# Reshaping an antibody interface against an Actinomycetes protein

The starting design was an antibody Fv that sat with its heavy-chain loops along a helix of its target, an unannotated Actinomycetes protein or possibly one domain of it.

Target sequence: MRDAYFAETEMVSAERAVGRISADLIAPYPPGVAVVAPGEVLTQLIVQGLATTKAAGVRIAYATDPTLASYRVVKS

Starting design: VH: QVQLVQSGSEVKKPGASVTVSCKASGYNFLEYASHWVRQAPGQGLEWIGWIQIYLNFANYGQKFEDRVSMTRETSISTAYMELRSLRSDDTAVYYCLTQKYSGDRLSEYWGQGTLVTVSS VL: DIQMTQSPSTLSASVGDRVTITCRASQTIDSYLAWYQQKPGKAPNILIYKASTLQNGVPARFSGGGSGTEFTLTISGLQPDDFATYYCQQYKGSRSTFGQGTKVEIK

In silico complex, binder last:
């Protein structure tokens, strides 16, 4: 059950999310297939791709903040 | 300098397939999404679909969903659109374009267009 | 797909006129609306996105308005370079659609 128990998380801006570990599953909908799983590192290309996707009017599913102004990440 | 250079014109028969390529230069291909739009002679614009280059997912217009595929080859910065089961009303100029949002700012660039003619 | 109804189909105007083009969506698209200009033989050029945000390099005489289902493109003080065809485009969600276009012609 290790991936189900992140001891602490915090919300950070998109700029500060780069290099952090996502605590959220994040998926464009459709298709609803995750592009980020909990425990994955949020790279610059992932954060940029999600920003373009959201700005292009596509819905974001499963994220704590579906606007992606902020990301839920594991505390260091 | 940003450039999108599309493959040359094509003449096809009904029932065939066509693939149009769109080679990008002058920007980071992985940071952008590619869209495809067509325009039949004397007609308006028609959105075909898009592909998010790095995240590698695509959405297609309802009219095209069963006949179109959008892919890319990142090593050569090239996006592709394949349209299958061609019919005469698929005759059009096919445009690629690329988009990125940096904060609130949109960057958008268009290719020169590719004429596809479908005739018996 | 969301249908976009653009009006008028053709608009005759003179240099200096104020012209307005309307675009209506078959369901709410919030503010996910863009306006394009196209001249014969050329690729379209984006003018406005997010209903009212002017693209860099586009003259200030172009403005966009509306939200939800009804949108307008206004050209205040029409110039010779503005005689072209204009398209609205909705991009809410996963599937975009264009309006059928408005040709702005010299009177």
């Amino acid at each position: 059950m290790r991936d189900a128990y992140f001891a602490e998380t915090e919300m950070v801006s998109a700029e500060r999310a780069v290099g952090r570990i996502s605590a959220d599953l994040i998926a464009p909908y459709p298709p609803g297939v995750a592009v980020v799983a909990p425990g994955e590192v949020l790279t610059q290309l992932i954060v940029q791709g999600l920003a373009t996707t959201k700005a292009a009017g596509v819905r974001i599913a499963y994220a704590t903040d579906p606007t992606l102004a902020s990301y839920r990440v594991v505390k260091s | 300098q940003v450039q999108l250079v599309q493959s040359g014109s094509e003449v096809k028969k009904p029932g065939a397939s066509v693939t149009v390529s769109c080679k990008a230069s002058g920007y980071n291909f992985l940071e952008y999404a590619s869209h495809w739009v067509r325009q039949a002679p004397g007609q308006g614009l028609e959105w075909i679909g898009w592909i998010q280059i790095y995240l590698n997912f695509a959405n297609y217009g309802q009219k095209f969903e069963d006949r179109v595929s959008m892919t890319r080859e990142t090593s050569i910065s090239t996006a592709y659109m394949e349209l299958r089961s061609l019919r005469s009303d698929d005759t059009a100029v096919y445009y690629c374009l690329t988009q990125k949002y940096s904060g609130d700012r949109l960057s958008e660039y268009w290719g020169q267009g590719t004429l596809v003619t479908v005739s018996s | 797909d969301i249908q976009m109804t653009q009006s008028p189909s053709t608009l005759s105007a003179s240099v200096g006129d104020r012209v307005t083009i309307t675009c209506r969506a078959s369901q709410t698209i919030d503010s996910y609306l863009a306006w394009y200009q196209q001249k014969p033989g050329k690729a379209p050029n984006i003018l406005i996105y997010k209903a009212s945000t002017l693209q860099n390099g586009v003259p200030a005489r172009f403005s966009g308005g509306g939200s939800g289902t009804e949108f307008t493109l206004t050209i205040s003080g029409l110039q010779p370079d503005d005689f072209a065809t204009y398209y609205c485009q909705q991009y809410k969600g996963s599937r975009s659609t264009f309006g059928q276009g408005t040709k702005v012609e010299i009177k």

With each chain numbered sequentially, heavy Leu30, Glu31 and Tyr54 covered the helix around target Leu45 and Gln48. Heavy Leu55 lay against target Val35, Gly49 and Leu50, while heavy Trp50, Phe57 and Tyr101 met the helix farther along. Light Gly93 and Ser94 reached the target loops at Gly57 and Pro30.

A script chose the substitutions, applying each set to the best design so far. All structures and effects on binding here are a prediction model's plausible guesses, not measurements.

## Heavy p.Gln52Leu / light p.Gly93Leu

For binding to the target, heavy p.Gln52Leu / light p.Gly93Leu was predicted to be highly detrimental. Heavy Gln52 had rested on target Gly49, and light Gly93 had shared a backbone hydrogen bond with target Gly57. The variant could not be placed reliably, perhaps because a branched leucine fitted poorly at either site.

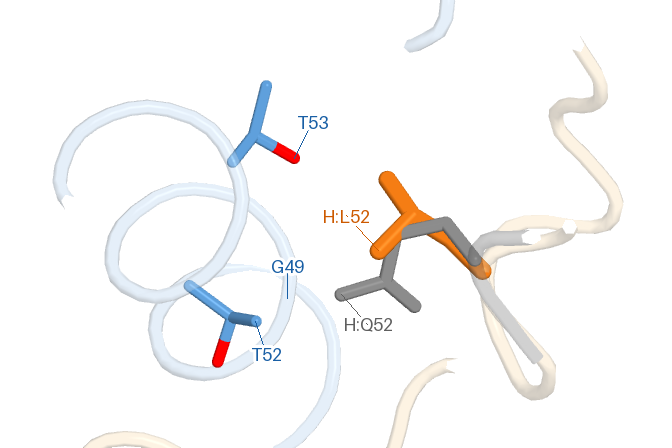
Heavy p.Gln52Leu beside target Gly49, Thr52 and Thr53, with the old side chain gray, the new one orange and target residues blue. Only one of the repeated predictions is pictured each time, with dashes for its possible hydrogen bonds; the description keeps to bonds found in a majority of the models.

## Heavy p.Tyr54Phe/p.Leu55Glu

Heavy p.Tyr54Phe/p.Leu55Glu was tried; modelled binding dropped sharply. Heavy Tyr54 had covered target Leu45 and Ile46, beside the hydrophobic patch under heavy Leu55. No convincing complex emerged, and the cost of burying glutamate's charge is one plausible reason.

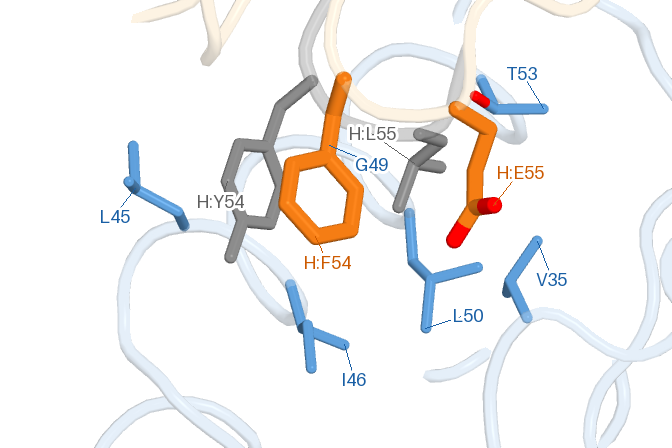
Heavy p.Tyr54Phe/p.Leu55Glu laid onto the earlier pose, near target Val35, Leu45, Ile46 and Leu50.

## Heavy p.Phe57Ser / light p.Ser94Leu

By the model's reckoning, heavy p.Phe57Ser / light p.Ser94Leu bound far more weakly than the starting design. Heavy Phe57 had leaned on target Pro28 and Thr53, and light Ser94 on target Pro30. The new placement was uncertain, though losing the ring may have removed useful nonpolar surface.

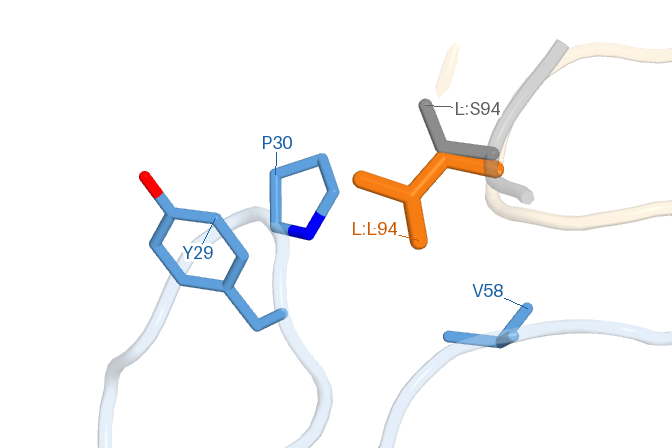
Light p.Ser94Leu overlaid on the earlier pose, with target Tyr29, Pro30 and Val58.

## Heavy p.Leu55Phe / light p.Gly93Ser

With heavy p.Leu55Phe / light p.Gly93Ser, the antibody was expected to bind better. Heavy Phe55 kept leucine's contacts and also reached target Ile46, while heavy Phe57 gained target Pro31. A helical glycine such as target Gly49 leaves a shallow hollow, which a flat ring may cover well.

Light Ser93 only grazed target Ala56 and Gly57, without glycine's hydrogen bond. Packing was also lost between heavy Tyr101 and target Thr52, light Tyr32 and target Gly57, and light Tyr91 and target Ala56. The gains apparently outweighed these losses, and both substitutions were carried forward.

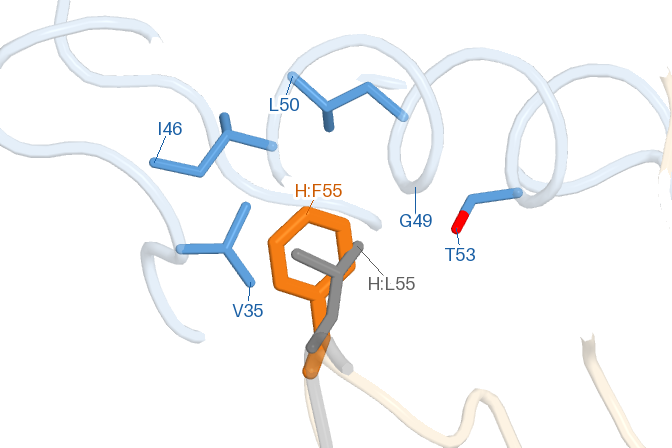
Heavy p.Leu55Phe among target Val35, Ile46, Gly49 and Leu50.

## Heavy p.Tyr54Thr/p.Phe55Leu

Heavy p.Tyr54Thr/p.Phe55Leu was very detrimental to predicted binding, relative to the new best design. Heavy Thr54 still met target Leu45, but heavy Leu55 fell short of target Ile46. Heavy Gln52 traded a hydrogen bond to the target Gly49 backbone for simple packing, and heavy Lys100 left target Gln48. The smaller side chains probably covered the helix less fully.

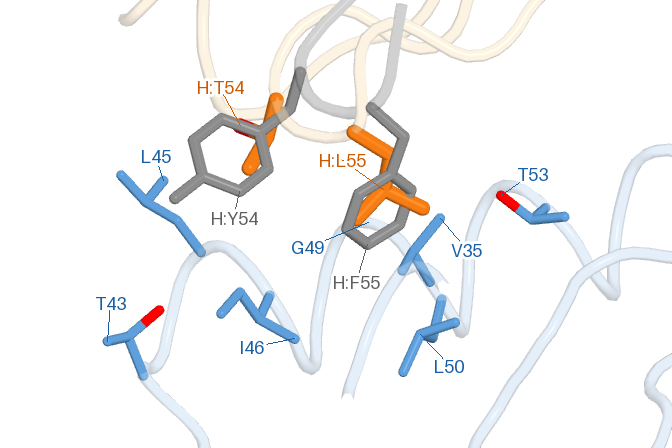
Heavy p.Tyr54Thr/p.Phe55Leu with target Val35, Leu45, Ile46 and Gly49.

## Heavy p.Phe55Ile/p.Asn59Val

This design tried heavy p.Phe55Ile/p.Asn59Val; binding fell steeply, per the model. No dependable pose remained. Isoleucine branches close to the backbone and may not have matched the ring's reach, although losing heavy Asn59, which had skimmed target Pro30 and Val58, could also have mattered.

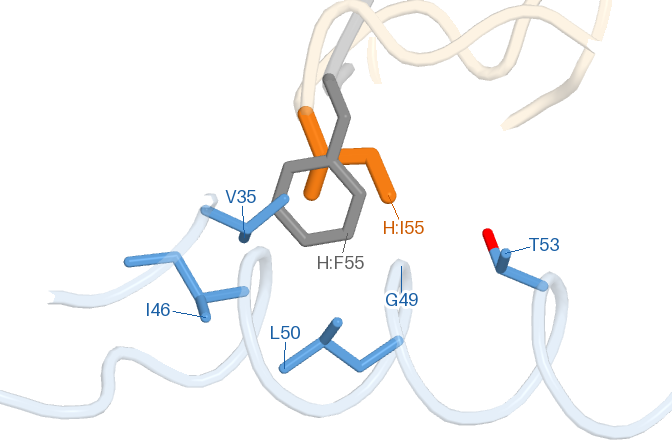
Heavy p.Phe55Ile facing target Val35, Ile46, Gly49 and Leu50.

## Heavy p.Leu30Arg/p.Phe55Pro

The model rated heavy p.Leu30Arg/p.Phe55Pro a much weaker binder than the best design so far. Heavy Leu30 had rested on target Leu45, but the new contacts could not be trusted. Proline removed the ring at heavy position 55 and restricted the backbone, possibly distorting that loop.

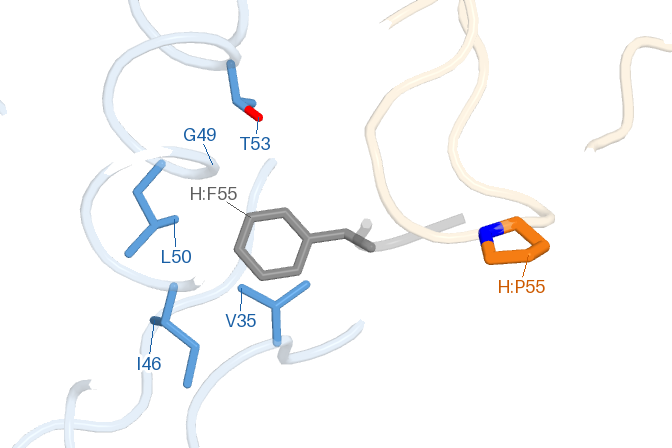
Heavy p.Phe55Pro laid onto the earlier pose, beside target Val35, Ile46, Gly49 and Leu50.

## Heavy p.Glu31Pro / light p.Ser94His

Once heavy p.Glu31Pro / light p.Ser94His was made, the antibody was predicted to bind better. In the best design so far, both old residues had only brushed the target. Heavy Pro31 settled against target Leu45 and Gln48, and its backbone hydrogen-bonded to target Thr52. Light His94 pressed on target Pro30 and Val58 and formed a backbone hydrogen bond with target Gly57.

Heavy Lys100 lost its contact with target Gln48. Proline may have steadied its loop while histidine filled space between the target loops, but their contributions could not be separated. Both were kept.

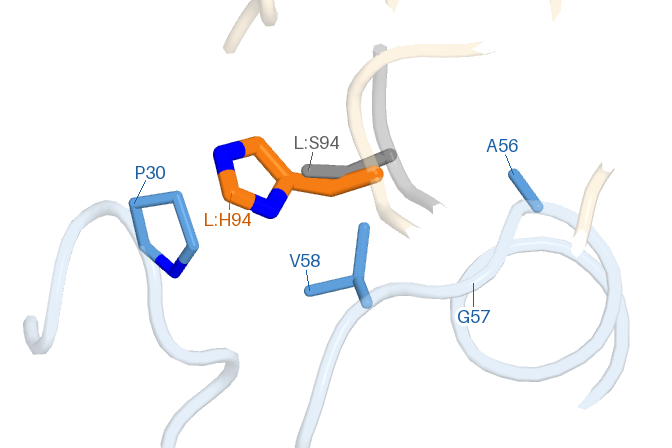
Light p.Ser94His with target Pro30, Ala56, Gly57 and Val58.

## Heavy p.Leu30Phe/p.Phe55Trp

For computed binding, heavy p.Leu30Phe/p.Phe55Trp was strongly detrimental. Both substitutions enlarged side chains already touching the target, at target Leu45 and around target Gly49 respectively. The model found no clear docking arrangement, so crowding is only a possible explanation.

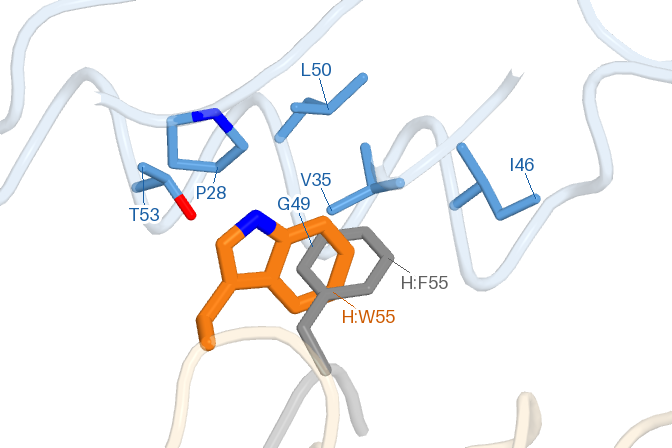
Heavy p.Phe55Trp near target Pro28, Val35, Ile46 and Leu50.

## Heavy p.Leu30Arg/p.Tyr32Asn

Heavy p.Leu30Arg/p.Tyr32Asn was tried; binding held roughly steady, per the model. Heavy Arg30 still lay on target Leu45, presumably through its hydrocarbon stem. Heavy Tyr32 had grazed target Gln48 and Thr52, whereas asparagine grazed only the latter, to which heavy Gln52 gained a hydrogen bond. The pair was not kept, but it suggested that proline had been the larger problem in heavy p.Leu30Arg/p.Phe55Pro.

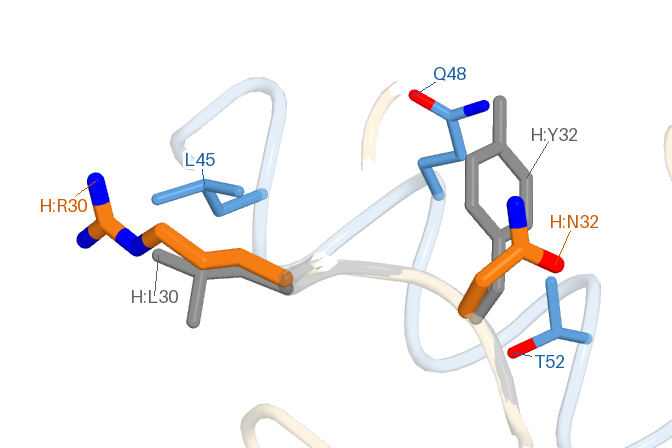
Heavy p.Leu30Arg/p.Tyr32Asn beside target Leu45, Gln48 and Thr52.

## Heavy p.Phe55Leu / light p.His94Ser

By the model's reckoning, heavy p.Phe55Leu / light p.His94Ser bound far more weakly than the best design so far. Heavy Leu55 again missed target Ile46, although heavy Gln52 picked up target Gly49. Light Ser94 retained target Val58 and the backbone bond to target Gly57 but lost target Pro30. Since that bond survived, reduced side-chain packing was the likelier cause.

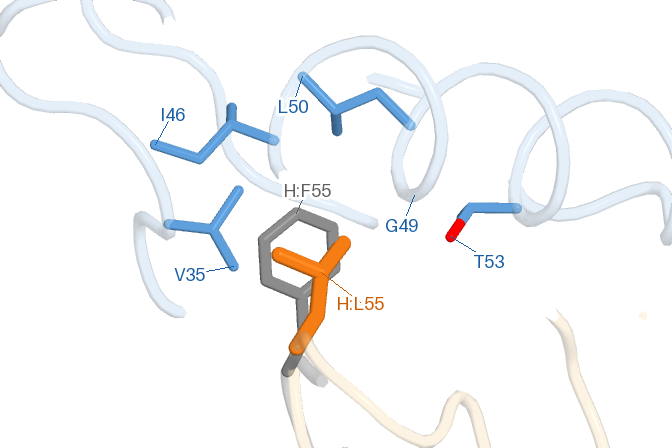
Heavy p.Phe55Leu with target Val35, Ile46, Gly49 and Leu50.

## Heavy p.Tyr54Phe/p.Phe55Met

Given heavy p.Tyr54Phe/p.Phe55Met, the antibody was expected to bind much worse. Yet heavy Met55 touched the same target residues as phenylalanine, and heavy Phe54 kept target Leu45 while adding Ile46. The contacts did not explain this result.

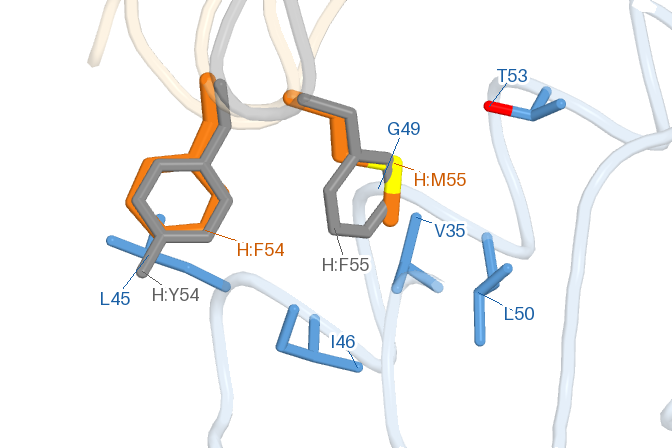
Heavy p.Tyr54Phe/p.Phe55Met among target Val35, Leu45, Ile46 and Leu50.

## Heavy p.Tyr32Phe/p.Asn59Lys

Heavy p.Tyr32Phe/p.Asn59Lys was predicted to be severely detrimental to binding. Both original residues had made only glancing contacts, which offered little explanation, and the variant had no trustworthy pose. A charged lysine may have been unwelcome near target Pro30 and Val58.

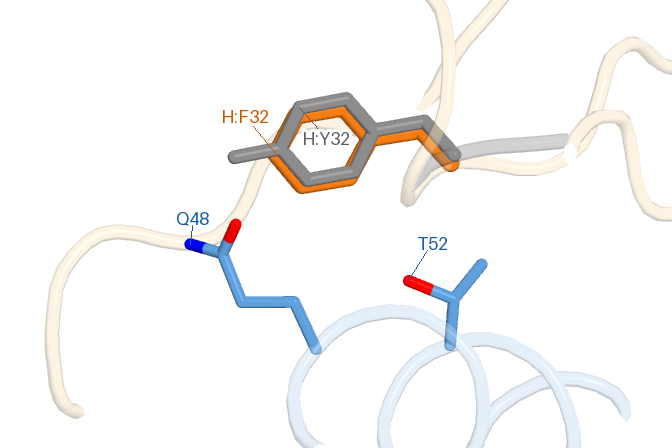
Heavy p.Tyr32Phe overlaid on the earlier pose, near target Gln48 and Thr52.

## Heavy p.Leu30Pro/p.Tyr54Trp

This design tried heavy p.Leu30Pro/p.Tyr54Trp; modelled binding fell a long way. Heavy Leu30 and Tyr54 had both rested on target Leu45. Shortening one and enlarging the other may have spoiled that shared fit, but the complex was too uncertain to tell.

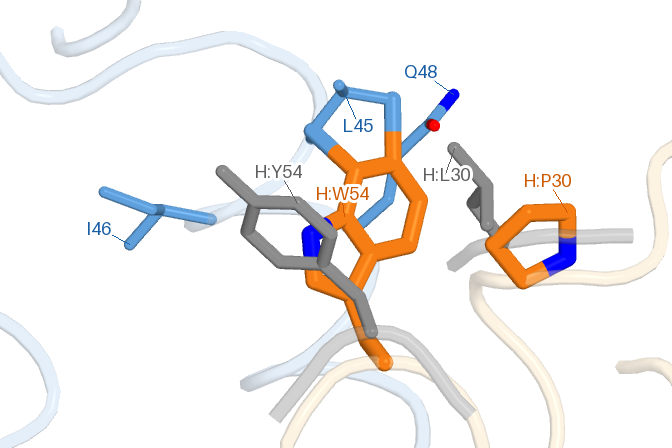
Heavy p.Leu30Pro/p.Tyr54Trp with target Leu45, Ile46 and Gln48.

## Heavy p.Tyr32Ser/p.Arg105Pro

The model rated heavy p.Tyr32Ser/p.Arg105Pro a stronger binder than the best design so far. Heavy Ser32 merely brushed target Thr52, giving up tyrosine's slight contact with target Gln48. Neither residue at heavy position 105 touched the target consistently.

Elsewhere, heavy Gln52 gained a hydrogen bond to target Thr52, and heavy Tyr101 gained packing against target Gln48 while losing target Ala55. The benefit may have been indirect, through loop shape, since the same hydrogen bond had appeared earlier without improvement. Both substitutions were retained.

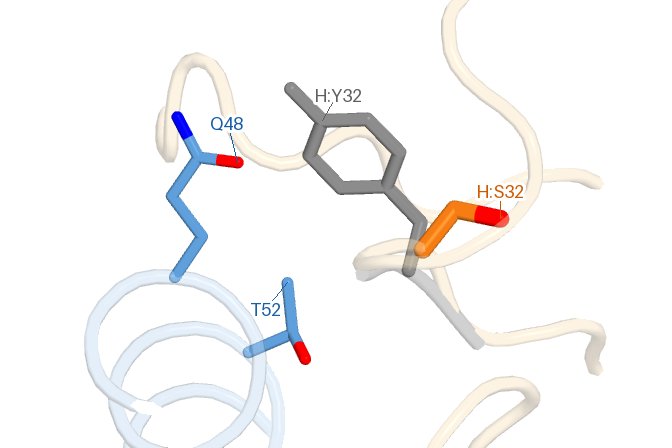
Heavy p.Tyr32Ser beside target Gln48 and Thr52.

## Heavy p.Leu30Met/p.Pro31His

With heavy p.Leu30Met/p.Pro31His, the antibody was predicted to bind far worse. Both replaced residues had touched target Leu45, and heavy Pro31 had also engaged target Gln48 and Thr52. No reliable arrangement emerged, perhaps because the loop had lost a compact, rigid residue.

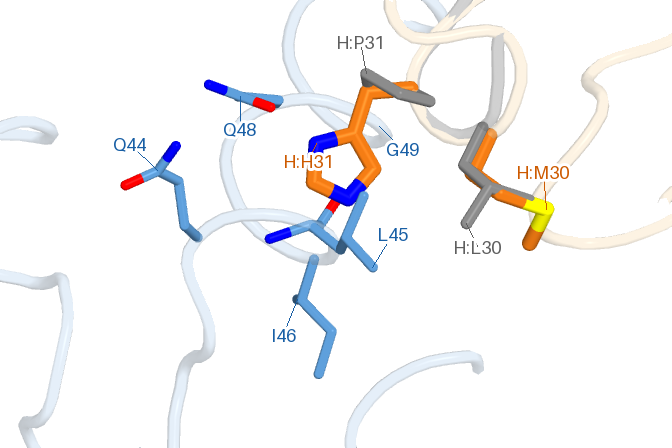
Heavy p.Leu30Met/p.Pro31His laid onto the earlier pose, near target Gln44, Leu45 and Gln48.

## Heavy p.Phe55Glu/p.Asn59Tyr

For predicted binding, heavy p.Phe55Glu/p.Asn59Tyr was highly detrimental. The model could not settle on a placement. Glutamate probably suited the patch around target Val35, Ile46 and Leu50 poorly, while tyrosine added bulk where heavy Asn59 had scarcely met the target.

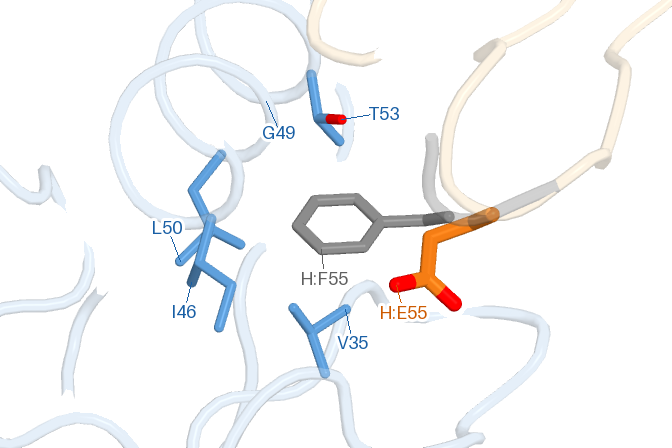
Heavy p.Phe55Glu facing target Val35, Ile46, Gly49 and Leu50.

## The resulting design and what the target wants

The best design overall combined heavy p.Glu31Pro/p.Tyr32Ser/p.Leu55Phe/p.Arg105Pro with light p.Gly93Ser/p.Ser94His. It was predicted to bind far better than the start, with a confidently modelled interface.

Final design: VH: QVQLVQSGSEVKKPGASVTVSCKASGYNFLPSASHWVRQAPGQGLEWIGWIQIYFNFANYGQKFEDRVSMTRETSISTAYMELRSLRSDDTAVYYCLTQKYSGDPLSEYWGQGTLVTVSS VL: DIQMTQSPSTLSASVGDRVTITCRASQTIDSYLAWYQQKPGKAPNILIYKASTLQNGVPARFSGGGSGTEFTLTISGLQPDDFATYYCQQYKSHRSTFGQGTKVEIK

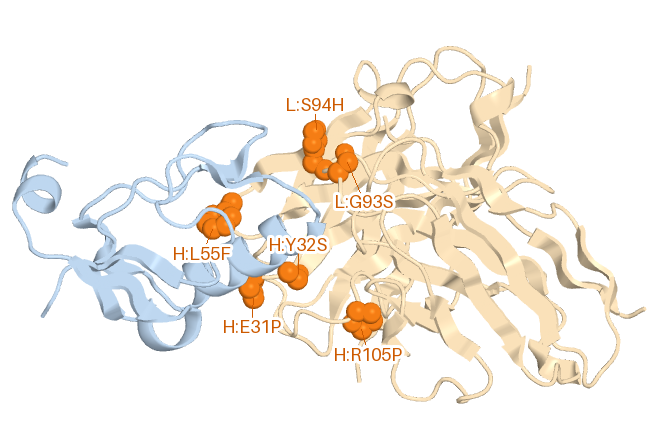
The whole final complex, with the target pale blue, the binder pale orange and side chains that differ from the start as orange spheres.

The predictions favored close, largely nonpolar cover of the target helix, most clearly with phenylalanine at heavy position 55 over target Val35, Ile46, Gly49 and Leu50. Heavy Leu30, Pro31 and Tyr54 gathered around target Leu45. Other rings extended the cover: heavy Phe57 on target Pro28, Pro31 and Thr53, heavy Trp50 on target Thr53, Ala56 and Val58, and heavy Tyr101 on target Gln48 and Ala51. The last two rings were never varied.

The favored design also gave target Thr52 polar partners, namely heavy Gln52, the heavy Pro31 backbone and heavy Gln99, which bonded to the threonine's backbone. Light His94 supplied a ring against target Pro30 and Val58 and a backbone bond to target Gly57. Small serines at heavy 32 and light 93, and proline at heavy 105, were compatible with this fit.

The predictions argued against replacing heavy Phe55 with anything aliphatic, acidic or bulkier, and against designs that altered heavy Tyr54 or Asn59 or removed the heavy Phe57 ring. Because every design changed two residues together, these preferences remain inferences about the individual positions.